# Mutating a minibinder against a Shewanella DUF1425 protein

The target is a DUF1425 domain-containing protein from an unclassified Shewanella, and the sequence used may be just one domain of it. The site combines a largely hydrophobic helix near the N terminus, a set of strands bearing aromatic and charged side chains, and neighboring loops. The binder is a helical miniprotein of 92 residues. All structures and binding changes here are computational predictions, not experimental observations.

Target sequence: MKPHIRLGYAFAMLLVVAGMSACSHRTGGIMASTGGITRVDNSSVGSDVSISELKTRLIGGMMQGIATITSLDSTDLSLQYQFTWFDGSGFVIEGDSSSWTPLTLYGKQQVQVQAMAPANGAVSFEIYVREVFSQ

Starting binder: SSLPEPTFEEFREAFYRFLEVELGGMGVRDYLREVMEEIRDYARNEIIRERAERVLDKLDRGEIDEEQMVRTLYYFYRRFVDDPEMFGLPLQ

In silico complex, binder last:
Amino acid sequence: MKPHIRLGYAFAMLLVVAGMSACSHRTGGIMASTGGITRVDNSSVGSDVSISELKTRLIGGMMQGIATITSLDSTDLSLQYQFTWFDGSGFVIEGDSSSWTPLTLYGKQQVQVQAMAPANGAVSFEIYVREVFSQ
Amino acid sequence: SSLPEPTFEEFREAFYRFLEVELGGMGVRDYLREVMEEIRDYARNEIIRERAERVLDKLDRGEIDEEQMVRTLYYFYRRFVDDPEMFGLPLQ
Repeated sequence: MKPHIRLGYAFAMLLVVAGMSACSHRTGGIMASTGGITRVDNSSVGSDVSISELKTRLIGGMMQGIATITSLDSTDLSLQYQFTWFDGSGFVIEGDSSSWTPLTLYGKQQVQVQAMAPANGAVSFEIYVREVFSQ
Repeated sequence: SSLPEPTFEEFREAFYRFLEVELGGMGVRDYLREVMEEIRDYARNEIIRERAERVLDKLDRGEIDEEQMVRTLYYFYRRFVDDPEMFGLPLQ
């Protein structure tokens, strides 16, 4: 058995040495993925959102990723989401994808979102959705 | 939250410095293996565990070069910064 302290040391010390901040507290988000890896659309913690109906299409050799985001709450949700793309070897395909895309959902609203892979060779994607206000 | 995210180049420089300064010059492959084993064994999120398992398979098969190793670490680092609870660690 390996203690969780080791993983915390691995990343926490990297943040310290690099002079990078890790001050944000998150209530968590929800992640879903396509491809040969097990698909999980609801990962946990206080989520008022679900992700479903992940689809991929090839448009001119470029992958389009499609996902459905559903509010499970009767109130407005201010969300943001991010697509990440993987090649056939399972490695991240780099692009200008570090930006979060905002999305507002009214109660029980269901919205389909999409994005295009930044380069050829994508065979799967992952979508991560979180609330804008995590406090 | 709007924490600054380092670019890959900034992360790579910081990571090699971290290996040298804190880990006595530990190799990238050894570090990656240890981190992926911990994630595979303890992370709460199933997708993250499965990704770590796939990385370990590539390490065993010699199907990953050093640049790919560092880019893999960058992916997990960003997800850890985004959501530490996904990895099963309490926030301080």

Each trial mutates the running best, initially the starting binder, and is compared with it.

## Trial 1: positions 79 and 82

Two mutations go into the binder's fourth helix: R to K at position 79 and D to R at position 82. Predicted binding is much weaker. In the starting binder, R79 hydrogen-bonds to target Q82 and T84 and pairs with E126, while D82 forms a salt bridge with target R130. The variant has no reliable pose, so its contacts are unknown. Disturbing either charge pair could be responsible.

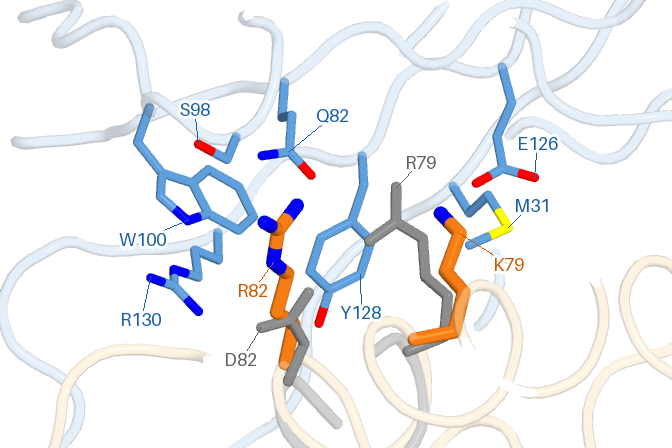
R to K at 79 and D to R at 82, overlaid on the earlier pose near target E126 and R130, with old side chains gray, new ones orange and target residues blue. Dashes in these pictures mark polar contacts in a single prediction; the description keeps to bonds found in a majority of the models.

## Trial 2: positions 83 and 85

The loop after the fourth helix takes D to M at position 83 and E to S at position 85. The modelled interaction gets weaker. D83 hydrogen-bonds to target Y128 and the backbone of G29. Methionine lies against both but loses those bonds, and the pose moves. Position 85 only grazes the target with either side chain, which makes 83 the likelier cause.

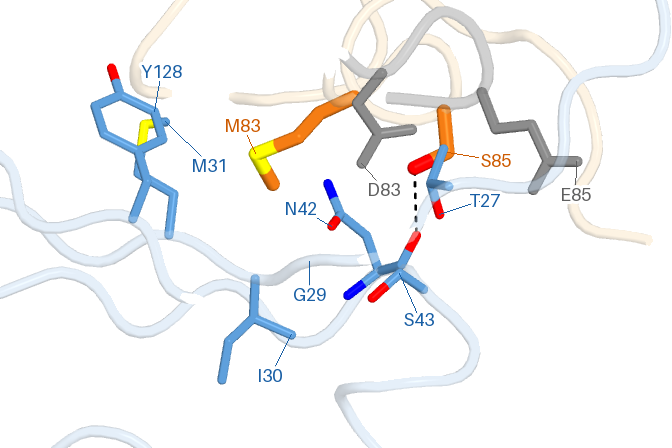
D to M at 83 and E to S at 85, with target T27, G29, I30 and Y128.

## Trial 3: position 35

V to L at position 35, in the second helix, leaves the score essentially unchanged. Both side chains rest against F11 of the target helix. The extra carbon seems to fit without adding anything useful, and the valine stays.

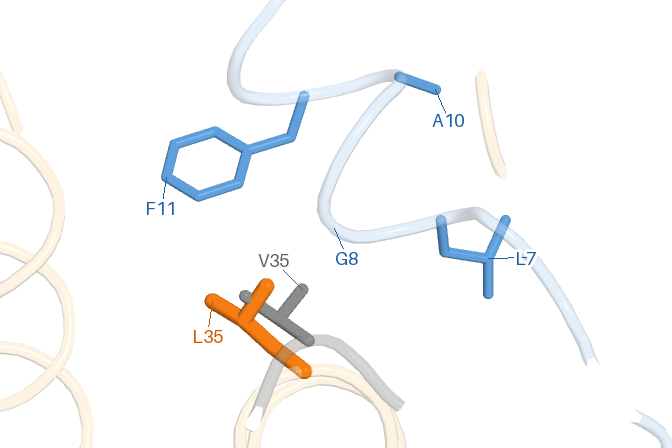
V to L at 35, beside target L7, A10 and F11.

## Trial 4: position 82

D to R at position 82, made alone, is inferior by the score. The arginine keeps contact with target Y128 and reaches W100, but the salt bridge to target R130 gives way to two positive charges close together. Their repulsion probably outweighs the added aromatic contact.

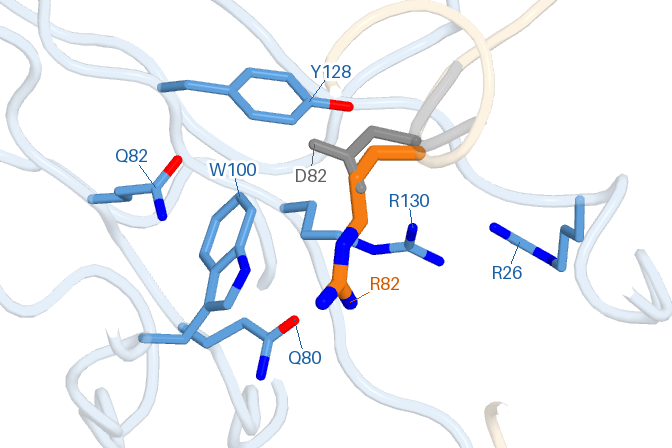
D to R at 82, among target W100, Y128 and R130.

## Trial 5: positions 78 and 80

With R to K at position 78 and F to M at position 80, both in the fourth helix, predicted binding is stronger. R78 only brushes target Q82, S97 and S98, and K78 has no persistent partner. M80 lies against target F11, as the phenylalanine did, and its flexible chain may fit there more easily. Elsewhere, binder I47 gains target R39, while some packing against the target helix is lost. The contacts do not clearly explain the gain or assign it to either mutation. Both are carried into the new running best.

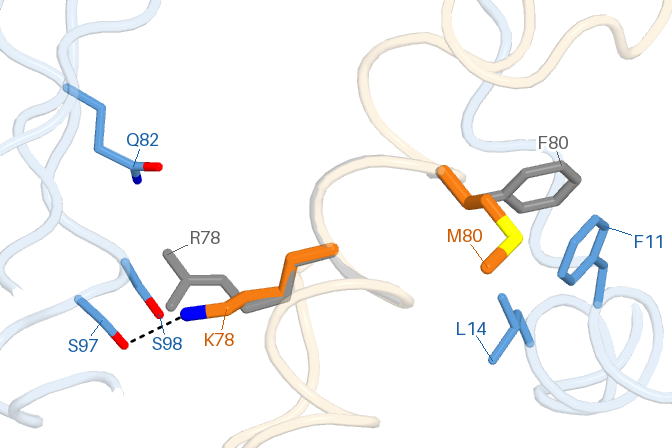
R to K at 78 and F to M at 80, with target F11, L14, Q82 and S98.

## Trial 6: positions 6 and 82

P to M at position 6, in the N-terminal loop, accompanies D to R at position 82. The modelled interaction gets far weaker. In the running best, P6 has no lasting target contact, whereas D82 touches target W100 and pairs with R130. No dependable pose emerges for the variant. Charge reversal is the natural suspect, although removing a proline could also loosen the loop.

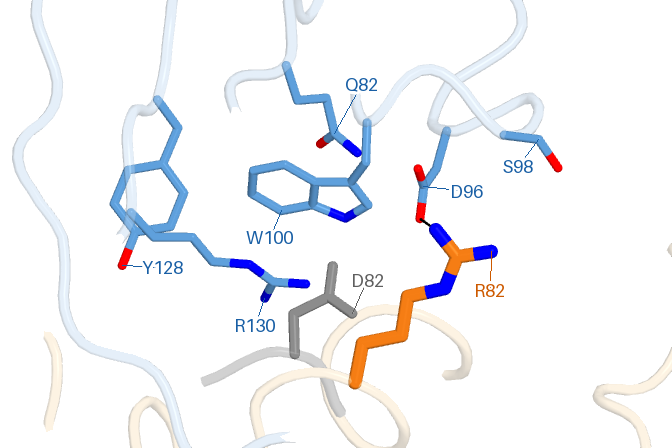
D to R at 82, near target S98, W100, Y128 and R130.

## Trial 7: position 82

D to R at position 82 now goes into the running best by itself. Predicted binding is much weaker, again without a trustworthy pose. This mutation is therefore enough to produce a loss like that of trial 6, probably by setting a positive charge against target R130.

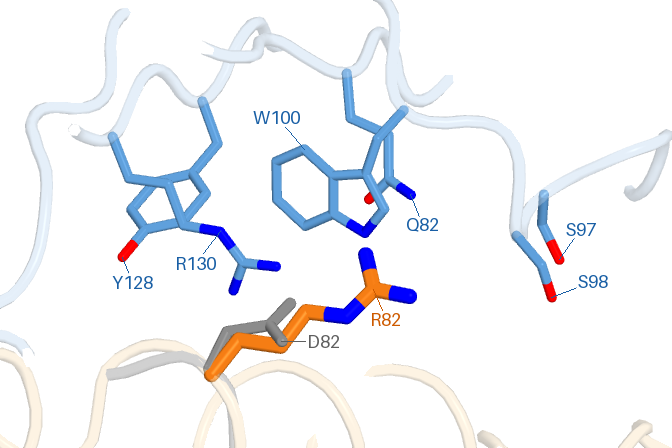
D to R at 82, superimposed on the earlier pose beside target W100, Y128 and R130.

## Trial 8: positions 77 and 83

Y to I at position 77, in the fourth helix, together with D to M at position 83, is inferior by the score. Y77 skims target L14, while isoleucine settles against target F11 and A12. M83 again gives up the hydrogen bonds to target G29 and Y128. The binder shifts, and its R79 loses the salt bridge to target E126. The new hydrophobic contacts apparently do not repay these polar losses, though the mutations' separate effects are unresolved.

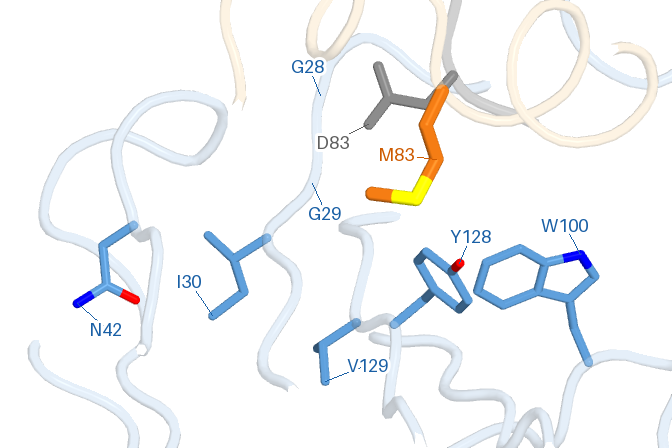
D to M at 83, with target G28, G29, I30 and Y128.

## Trial 9: positions 47 and 89

The mutations are I to T at position 47, in the third helix, and L to W at position 89, in the C-terminal loop. Predicted binding is far weaker. I47 covers target M31, A32, S33, I37 and R39. The smaller, polar threonine retains only M31 from this patch and adds hydrogen bonds to target D41. W89 meets target G8, where leucine had no stable contact. Lost packing at 47 is a plausible cause, but the bulky tryptophan may contribute.

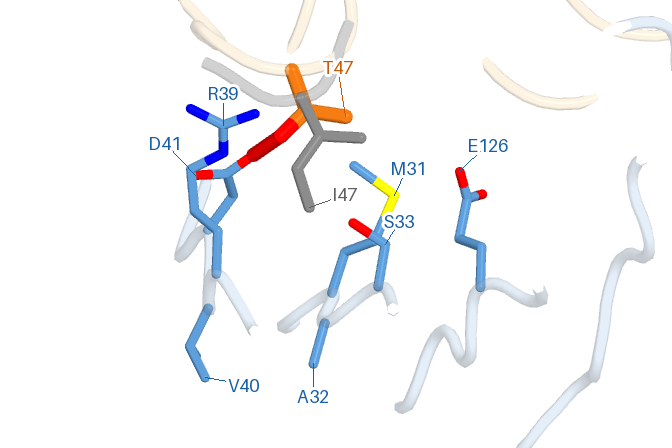
I to T at 47, facing target M31, A32, S33, R39 and D41.

## Trial 10: positions 82 and 83

D to E at position 82 and D to M at position 83 make the modelled interaction much weaker. Glutamate keeps the negative charge, touches target W100 and makes a backbone hydrogen bond with Y128, yet does not pair with R130. M83 retains only packing against target Y128. The longer acid may be poorly placed, but the methionine could account for the whole loss.

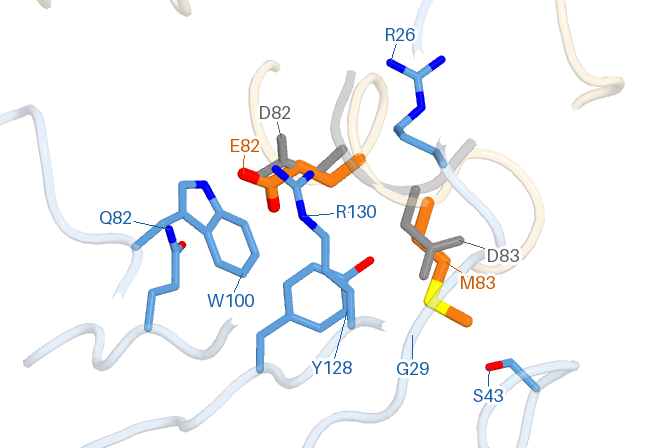
D to E at 82 and D to M at 83, near target G29, W100, Y128 and R130.

## Trial 11: positions 82 and 83

The variant with D to R at position 82 and D to M at position 83 is far inferior by the score. It removes the acid that pairs with target R130 and the one that hydrogen-bonds to target G29 and Y128. Its pose is too uncertain to interpret, as with R82 alone in trial 7.

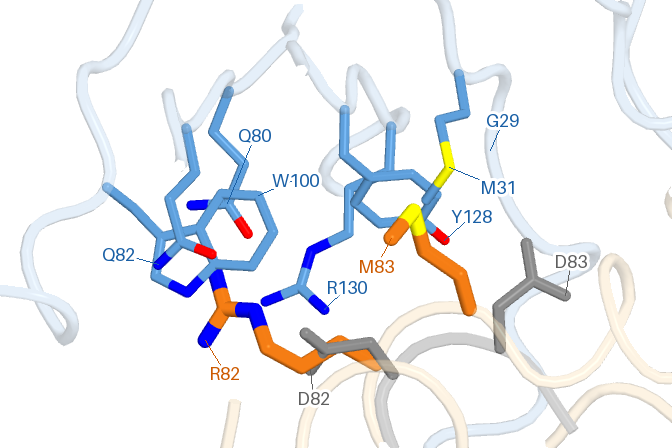
D to R at 82 and D to M at 83, placed on the earlier pose by target G29, Y128 and R130.

## Trial 12: position 83

For D to M at position 83 alone, predicted binding is much weaker. Methionine still touches target Y128, but the contact with G28 and the hydrogen bonds to G29 and Y128 disappear, and the pose moves. A short oxygen-bearing side chain seems suited to the exposed backbone of this glycine-rich target loop, which methionine cannot bond to nearly as well.

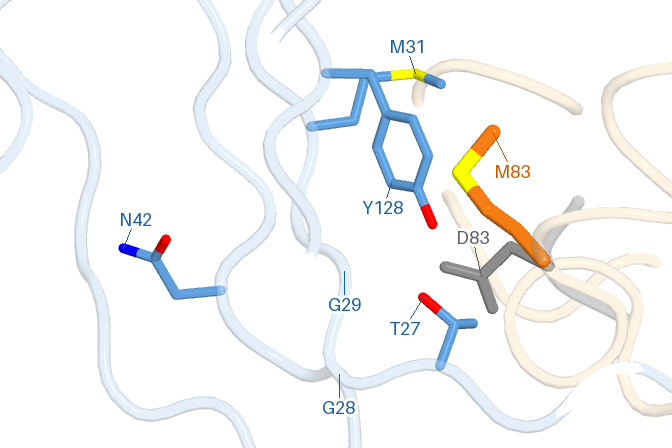
D to M at 83, alongside target G28, G29 and Y128.

## Trial 13: positions 54 and 83

R to W at position 54, in the third helix, comes with H replacing D at position 83. The modelled interaction gets much weaker. R54 has no consistent partner, whereas tryptophan lies against target S89, G90 and F91. H83 preserves the hydrogen bonds to target G29 and Y128. The pose shifts and binder Y75 leaves target F86, but the contacts do not readily explain so large a loss. Aspartate's charge or size may matter beyond its hydrogen bonds, or the tryptophan may displace the binder.

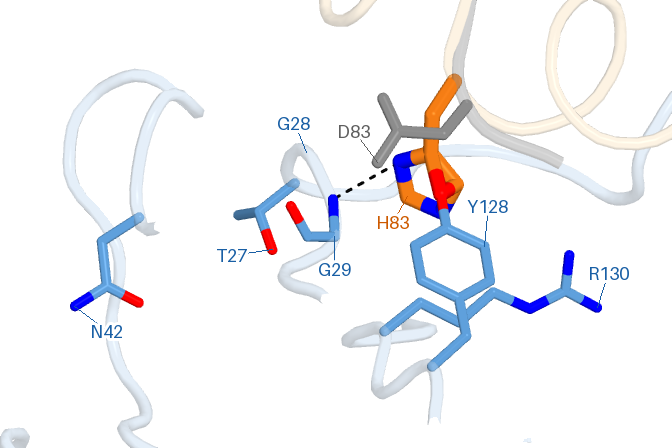
D to H at 83, next to target G28, G29 and Y128.

## Trial 14: position 8

F to S at position 8, in the first helix, is superior by the score. F8 has no sustained target contact and serine only just reaches target S98, so the benefit is probably indirect. Removing the ring may let the binder reseat. In the shifted pose, binder E5 pairs with target R130, binder R12 pairs with target E94, and binder P6 meets target M20. Binder V35 leaves target F11, and binder D82 loses its own bridge to R130, so that particular pair is not indispensable. This variant becomes the running best.

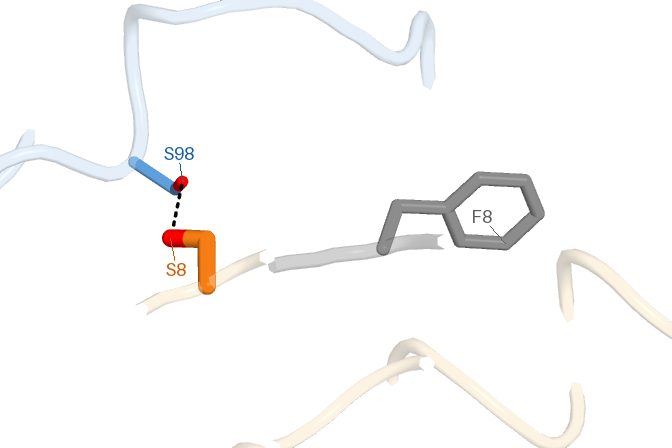
F to S at 8 near target S98, with the old binder overlaid on the new pose.

## Trial 15: positions 79 and 83

Combining R to K at position 79 with D to M at position 83 leaves predicted binding weaker. Lysine keeps the hydrogen bonds to target Q82 and T84 but not the salt bridge to E126, perhaps because arginine's broader head group serves several partners more easily. M83 spreads over target G29, W100, Y128 and R130 without hydrogen-bonding. Since that mutation is already costly alone, the lysine's share is uncertain.

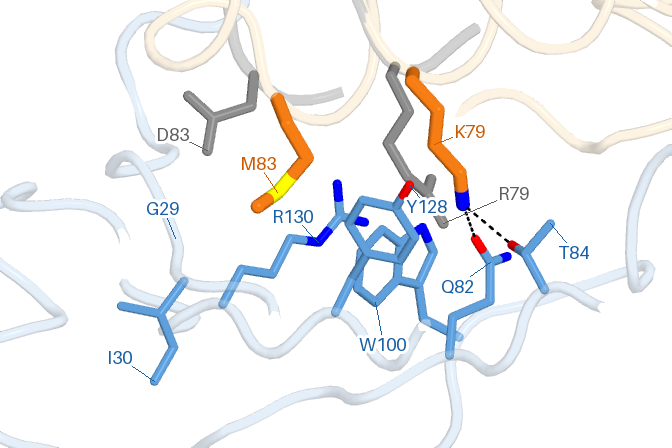
R to K at 79 and D to M at 83, with target G29, Q82, T84 and Y128.

## Trial 16: position 81

After V to E at position 81, in the fourth helix, the modelled interaction is about as strong as before. Valine touches target L14 and M20 and makes a backbone hydrogen bond with R26. Glutamate contacts target F11 and M20, presumably through its carbon chain. Elsewhere, added packing against the target helix may offset lost salt bridging from binder E5 to target R130. The mutation is not kept.

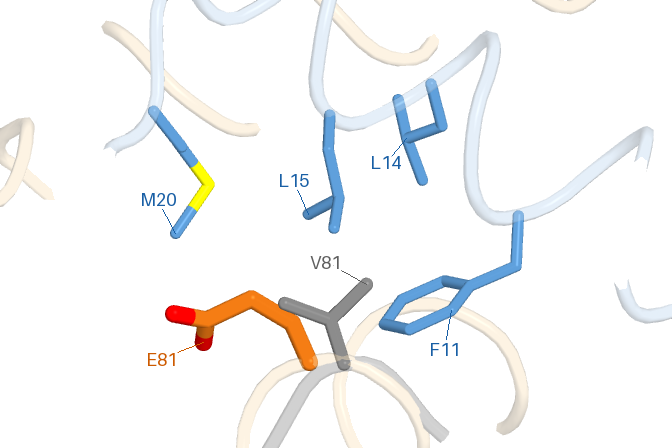
V to E at 81, near target F11, L14 and M20.

## What the target wants from a binder

The best design overall comes from trial 14. It carries F to S at position 8, R to K at position 78 and F to M at position 80, and its predicted binding is far stronger than the starting binder's, with a confidently modelled interface.

Final binder: SSLPEPTSEEFREAFYRFLEVELGGMGVRDYLREVMEEIRDYARNEIIRERAERVLDKLDRGEIDEEQMVRTLYYFYKRMVDDPEMFGLPLQ

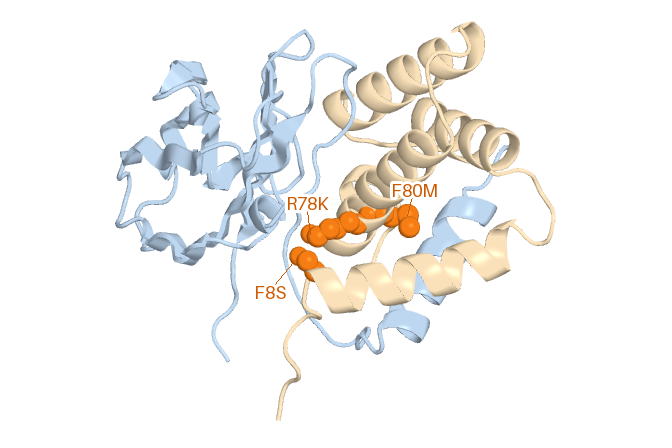
The final complex, with the target pale blue, the binder pale orange and side chains that differ from the start as orange spheres.

The predictions favor precise polar contacts at the end of the binder's fourth helix. The clearest preferences are aspartate at 83, bonding to target G29 and Y128, and aspartate at 82, beside target W100 and R130. Avoid methionine at 83 and arginine at 82, each of which weakens predicted binding alone. Arginine at 79, linking target Q82, T84 and E126, also looks worth keeping, though it is never mutated by itself.

Hydrophobic side chains cover much of the rest. Binder F11, F18 and M80 line the target helix, binder I47 spans the patch around target M31 and I37, and binder Y75 rests on target F86 and V92 while hydrogen-bonding to E126. These roles are mostly read from the model rather than from single mutations. Leucine at 35 and glutamate at 81 are tolerated without benefit.

Finally, the predictions favor a small serine over phenylalanine at 8, and lysine at 78 with methionine at 80 as a pair. Neither step adds much direct contact, while both variants that introduce a tryptophan gain contacts there and are far inferior by the score. How the whole binder sits appears to matter more than how much any new side chain touches.